Antibody variants against a LexA DNA-binding domain

The target is a LexA repressor DNA-binding domain-containing protein from Cyanophyceae.

Target sequence: MIIEFLKGDAPNFESCTRCQAETYEVVRGMLQERKRVKTSEILARLNLKSTAPYYSRLTHLQEKGYLRWGKAPTQATA

Starting antibody Fv, numbered sequentially along each chain: VH: QVQLVQSGAEVKKPGSSVKVSCKASGGTFSTYLVSWVRQAPGQGLEWMGSIRLRYGNTNYAQKFQGRVTITADESTSTAYMELSSLRSEDTAVYYCAREPLSGSEHWGQGTLVTVSS VL: DIQMTQSPSSVSASVGDRVTITCRASQGIYEVLNWYQQKPGKAPKLLIYAADDLQSGVPSRFSGSGSGTDFTLTISSLQPEDFATYYCQQEYDGSTFGQGTKVEIK

Here is the predicted structure of the unmutated complex.
């Protein structure tokens, strides 16, 4: 999983649901403190039991210009 | 540097309540999870609950559900833990800890709460 | 709540010994498990997070392993400063600490 944050600390989340805003800030904070963070750790911190809602939040954040994300490491695909 | 500073020691009577504060300084703390952990004399660590400061969402250990209330004031970067209906077995050191990741990385100095008649 | 069971409850060991402490969860927690060291009168110190990741500043003689329900903390060569009580903590669903393992001088 590669995540590129397109906004900085504490951006304006007016266009985001509360869950989307929380997801942006939690994941960004975790990756700022450690270079590798396992998906299971992120799910636990967000109180999620599966990846579907997490990926949905990442997709919505990407659509709104907050981040870009994709599977790593394929040089042929995004 | 992140620092967590807790309020001072308290002596309480059975049946009363105590409210312990935990002020964070020296870092980004609005998105972090703050946990409350206690330790009775000679005993192990006991997780009580947590709050995410910016969003106010809480999670409580089943044992303390109904007796503990954890709150936060983002503007002062302070978390609070209030424990009601105190009993002698609630005598313990109460810690706050900031958890940006799995595991508590920064701990407060601890607050001794003594419950005695 | 998820229960965490540590074994042994105490270890009597000498400097240079290899010490192994285990922790078992009452249900699967993936790798969302931490290890702490605590000395009397002090707050706990994080050693290992995510089952096997060493916290910054922690000596490499400490290592963690496991996933699912069974986890191990290993001290490869015990040093005088390692005599302390050790706790595991799950953070998969709320949080729960193990009962602790006291490592003391033989």

All structures and outcomes here come from comparing computer predictions of the interface, and none is measured.

1. Q: What does light D53Y, in CDR-L2, do? A: The variant is predicted to bind more tightly and becomes the parent sequence. The aspartate has no stable partner, whereas the tyrosine lies against target R36, V37 and K38. An aromatic ring probably suits the long hydrocarbon stems of this loop's basic side chains. Nearby, light Y49 and Q55 gain hydrogen bonds to the same loop, although light D93 loses its salt bridge to target K49.

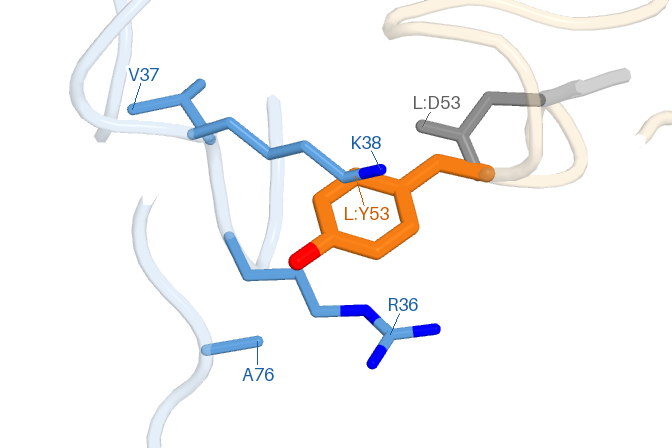
Light D53Y beside target R36, V37 and K38, with the old side chain gray, the new one orange and target residues blue. In every panel, a dashed line is a polar contact in that particular model; the text goes by what most predictions agree on, which may be fewer bonds.

2. Q: How do light A50K and Q55W, both in CDR-L2, fare together? A: They bring a large predicted loss and are dropped. In the parent sequence, light A50 fits against target K38 and E41, and light Q55 hydrogen-bonds to target R34. The variant cannot be placed reliably on the target. Crowding, or a new positive charge near target K38, could be responsible, but neither swap can be singled out.

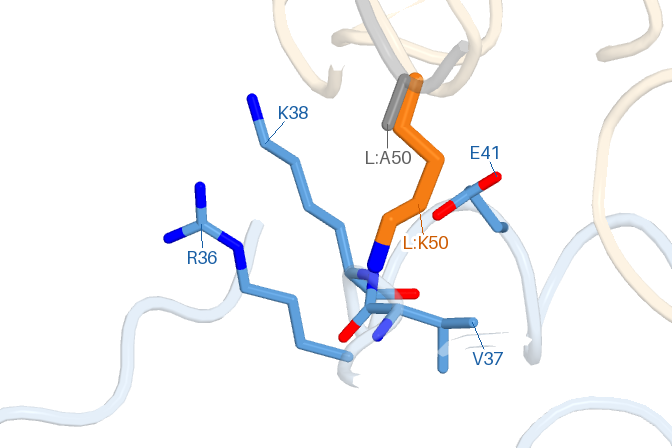
Light A50K laid onto the earlier design's pose, near target R36, V37, K38 and E41.

3. Q: What follows from light E31D in CDR-L1 with light Y53D in CDR-L2? A: The pair scores below the parent sequence and is set aside. Light E31 normally rests against target K38 and hydrogen-bonds to target S40, which a shorter aspartate might not reach. Undoing round 1 could also account for the loss, and the new binding geometry is uncertain.

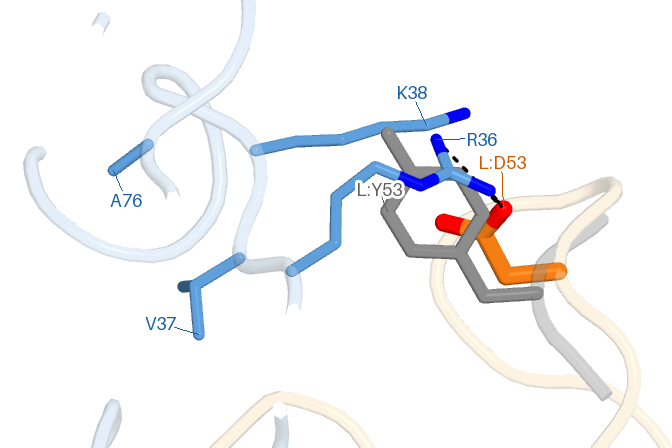
Light Y53D with target R36, V37 and K38.

4. Q: What about heavy L53P in CDR-H2 with heavy S104G in CDR-H3? A: This pair comes out ahead in the prediction, and both swaps are kept. Neither position contacts the target consistently, before or after. Elsewhere, heavy R54 gains a backbone hydrogen bond to target R18 and light D52 a salt bridge to target R36, while heavy S102 loses its bonds to target R34 and E41. Proline restricts a backbone and glycine frees it, so the effect may come through loop shape, with each swap's share unknown.

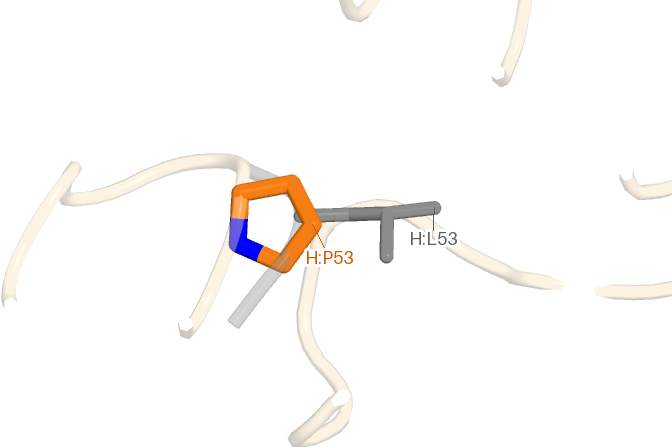
Heavy L53P, with no target residue close enough to draw.

5. Q: What happens with heavy R54H and Y55F in CDR-H2? A: The variant is predicted to bind far more weakly and is discarded. Heavy R54 forms a salt bridge with target E25, while heavy Y55 hydrogen-bonds to that glutamate and to the target backbone at A21 and E22. No dependable pose emerges for the variant. Removing both the charge and the hydroxyl plausibly leaves this acidic helix short of polar partners.

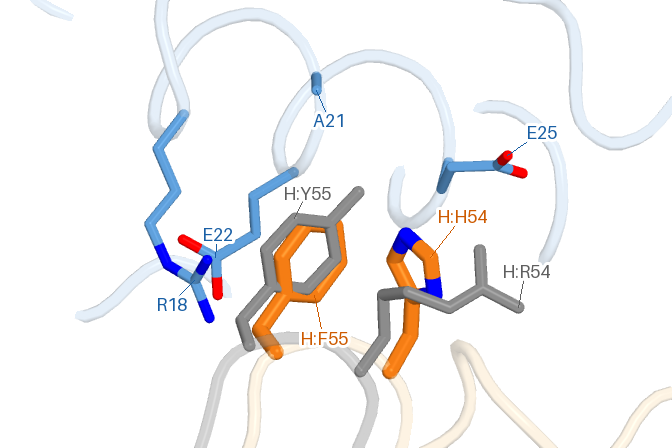
Heavy R54H and Y55F with target R18, A21, E22 and E25.

6. Q: How does light E91P, in CDR-L3, compare? A: It scores far below the parent sequence, which stays. The glutamate forms a salt bridge with target R45, whereas proline only grazes target A44. The lost charge pair is the likely cause, though proline may also distort the loop.

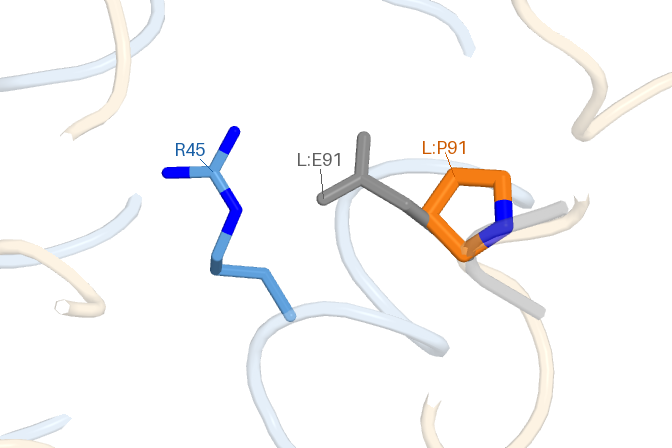
Light E91P with target R45.

7. Q: What does heavy Y55K do in CDR-H2? A: It is predicted to bind worse and is not kept. Lysine still lies against target R18 and E22 but lacks the tyrosine's hydrogen bonds, and heavy N57 loses its bond to target E22. Even beside acidic residues, a positive charge apparently cannot replace a ring that holds a hydroxyl in position.

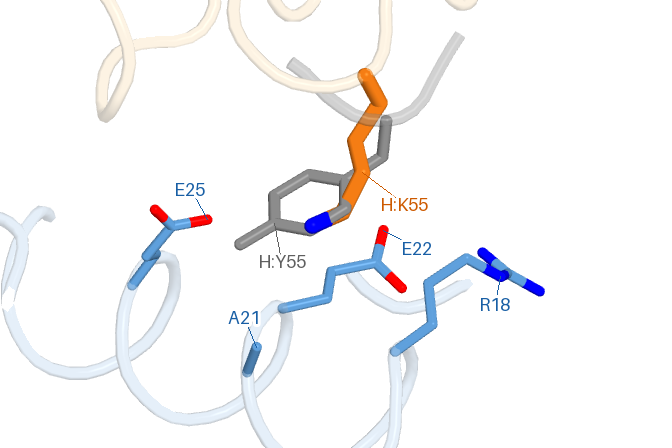
Heavy Y55K with target R18, A21, E22 and E25.

8. Q: How does heavy Y32M, in CDR-H1, fare? A: It comes out behind in the prediction, so tyrosine stays. The ring only brushes target G29 and E33, and methionine makes no lasting contact. The salt bridge between light E91 and target R45 also disappears, suggesting that the tyrosine helps seat the wider interface.

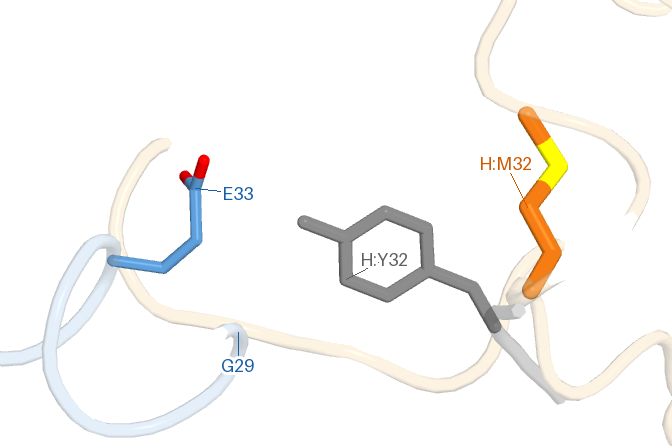
Heavy Y32M with target G29 and E33.

9. Q: What does heavy Y55F do on its own? A: It gives a predicted loss and is dropped. Phenylalanine still covers target R18, A21 and E22, but the hydrogen bonds to target E25 and the backbone of A21 and E22 are gone. This points to a role for the hydroxyl. The larger loss in round 5 suggests that heavy R54H adds a cost there.

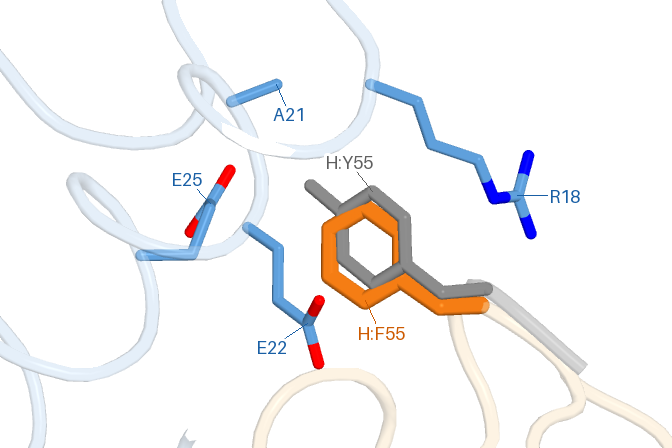
Heavy Y55F with target R18, A21, E22 and E25.

10. Q: What is the effect of light E31F in CDR-L1? A: The variant is predicted to bind far worse and is rejected. Glutamate offers a hydrogen bond to target S40 and a negative charge beside target K38. Phenylalanine can supply neither, which may explain the result, although the variant's placement is too uncertain to show its contacts.

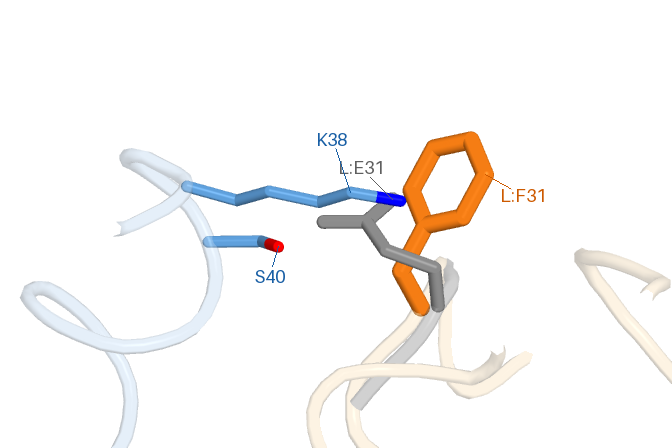
Light E31F with target K38 and S40.

11. Q: How does heavy T31H, in CDR-H1, compare? A: It scores below the parent sequence, so threonine remains. Both side chains sit against target E25, and light A50 even gains contact with target E41. The contacts do not explain this loss.

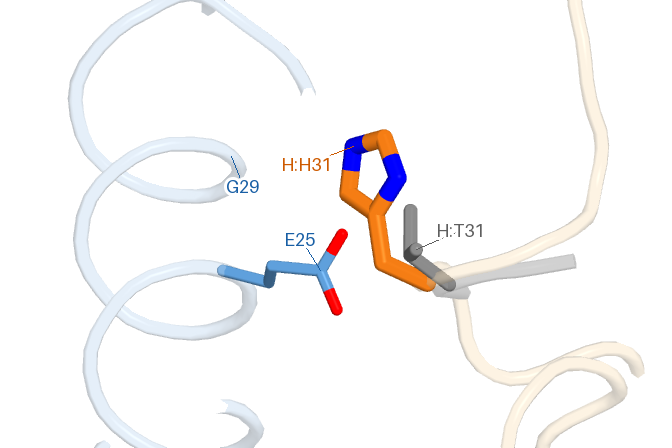
Heavy T31H with target E25 and G29.

12. Q: What comes of heavy N57L in CDR-H2 with heavy S102L in CDR-H3? A: The pair falls far behind in the prediction, and neither is kept. Heavy N57 hydrogen-bonds to target E22, and heavy S102 lightly touches target R34. The variant has no trustworthy pose. Leucine side chains cannot hydrogen-bond and may suit these charged surroundings poorly, but the two effects cannot be separated.

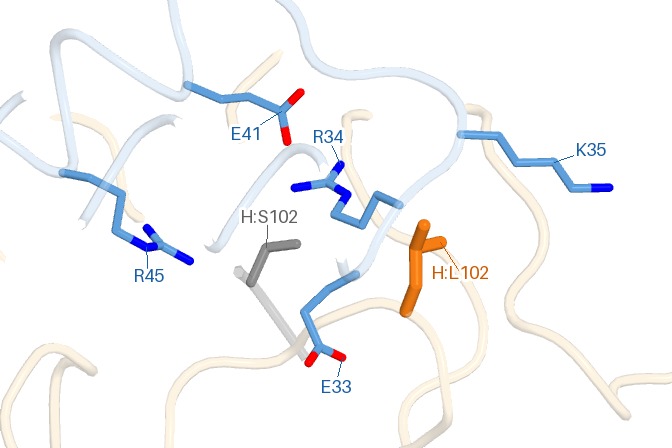
Heavy S102L laid onto the earlier design's pose, near target E33, R34, K35, E41 and R45.

13. Q: What does light Y53N do in CDR-L2? A: It causes a large predicted loss, and tyrosine is retained. In this parent sequence the ring leans on target R36, while with asparagine the complex cannot be modelled with confidence. Aspartate and asparagine both trail tyrosine here, so the ring's broad surface seems to matter more than simply removing a negative charge.

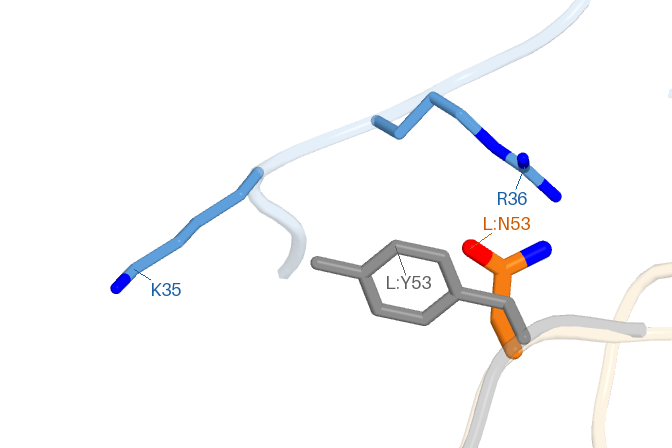
Light Y53N laid onto the earlier design's pose, near target K35 and R36.

14. Q: What happens with heavy L33G in CDR-H1? A: It is predicted to bind much more weakly and is discarded. Either residue makes only glancing contact with target R45, but other positions change. Heavy R52 leaves target V26 and presses against the like-charged target R45, and heavy R54 and light D52 lose their bonds to target R18 and R36. Leucine's bulk may hold its neighbours in place.

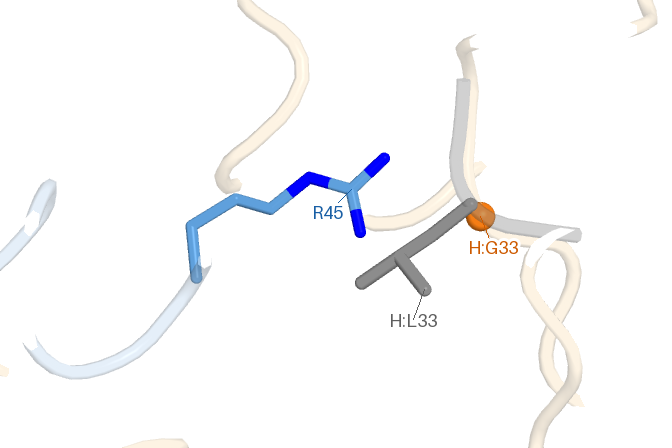
Heavy L33G with target R45.

15. Q: How do light E31D and V32S, both in CDR-L1, fare? A: They score far below the parent sequence and are dropped. Light E31 hydrogen-bonds to target S40, and light V32 rests against that same serine. Shrinking both side chains may loosen the fit, but the variant's contacts are unclear and neither swap is isolated.

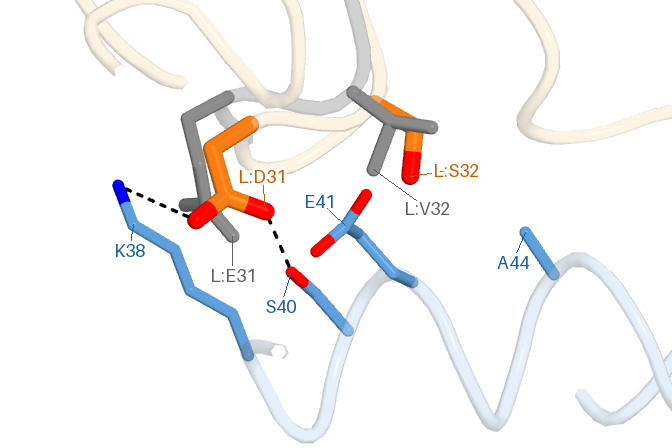
Light E31D and V32S with target K38, S40, E41 and A44.

16. Q: What is the effect of heavy L101F in CDR-H3? A: It gives a predicted gain and is carried forward. Leucine lies against target G29, M30 and E33, with a backbone hydrogen bond to target R34, while phenylalanine merely skims target R45. Its own contacts therefore do not explain the gain. The benefit may be indirect, since heavy Y32 now hydrogen-bonds to target Q32 and E33.

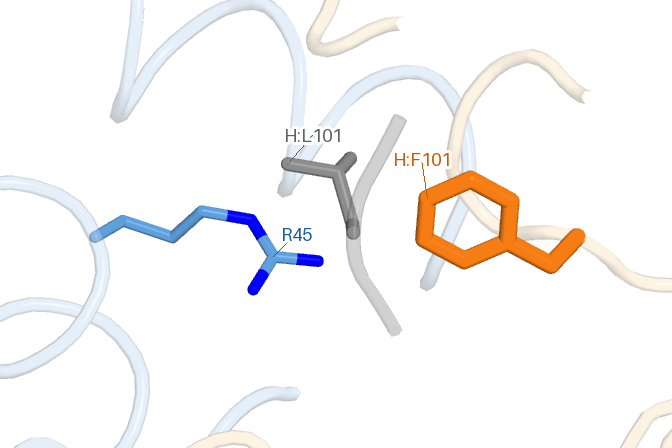
Heavy L101F near target R45, with the old binder laid onto the new pose.

The best design combines light D53Y with heavy L53P, S104G and L101F. It is predicted to bind far better than the starting antibody, with moderate confidence in the modelled interface.

Final sequence: VH: QVQLVQSGAEVKKPGSSVKVSCKASGGTFSTYLVSWVRQAPGQGLEWMGSIRPRYGNTNYAQKFQGRVTITADESTSTAYMELSSLRSEDTAVYYCAREPFSGGEHWGQGTLVTVSS VL: DIQMTQSPSSVSASVGDRVTITCRASQGIYEVLNWYQQKPGKAPKLLIYAADYLQSGVPSRFSGSGSGTDFTLTISSLQPEDFATYYCQQEYDGSTFGQGTKVEIK

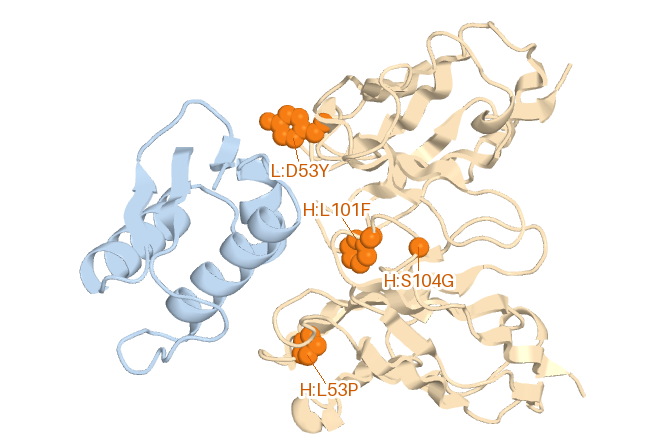
The whole final complex, with the target pale blue, the binder pale orange and side chains that differ from the start as orange spheres.

The predictions favor polar partners along the target's acidic helix. Heavy R54 pairs with target E25, heavy N57 bonds to target E22, and heavy Y32 and R98 meet target E33. At heavy 55, tyrosine is preferred to phenylalanine or lysine, probably because it offers both a ring and a hydroxyl.

On the target's basic side, they favor tyrosine at light 53 against target R36 and K38, glutamate at light 31 for target K38 and S40, and glutamate at light 91 for target R45. Leucine at heavy 33, phenylalanine at heavy 101 and the heavy P53 and G104 pair appear to help indirectly.

The predictions argue against replacing those glutamates with nonpolar residues, shrinking light Y53 or heavy L33, or enlarging light A50 and Q55 together. A residue with little direct target contact should not be assumed free to change.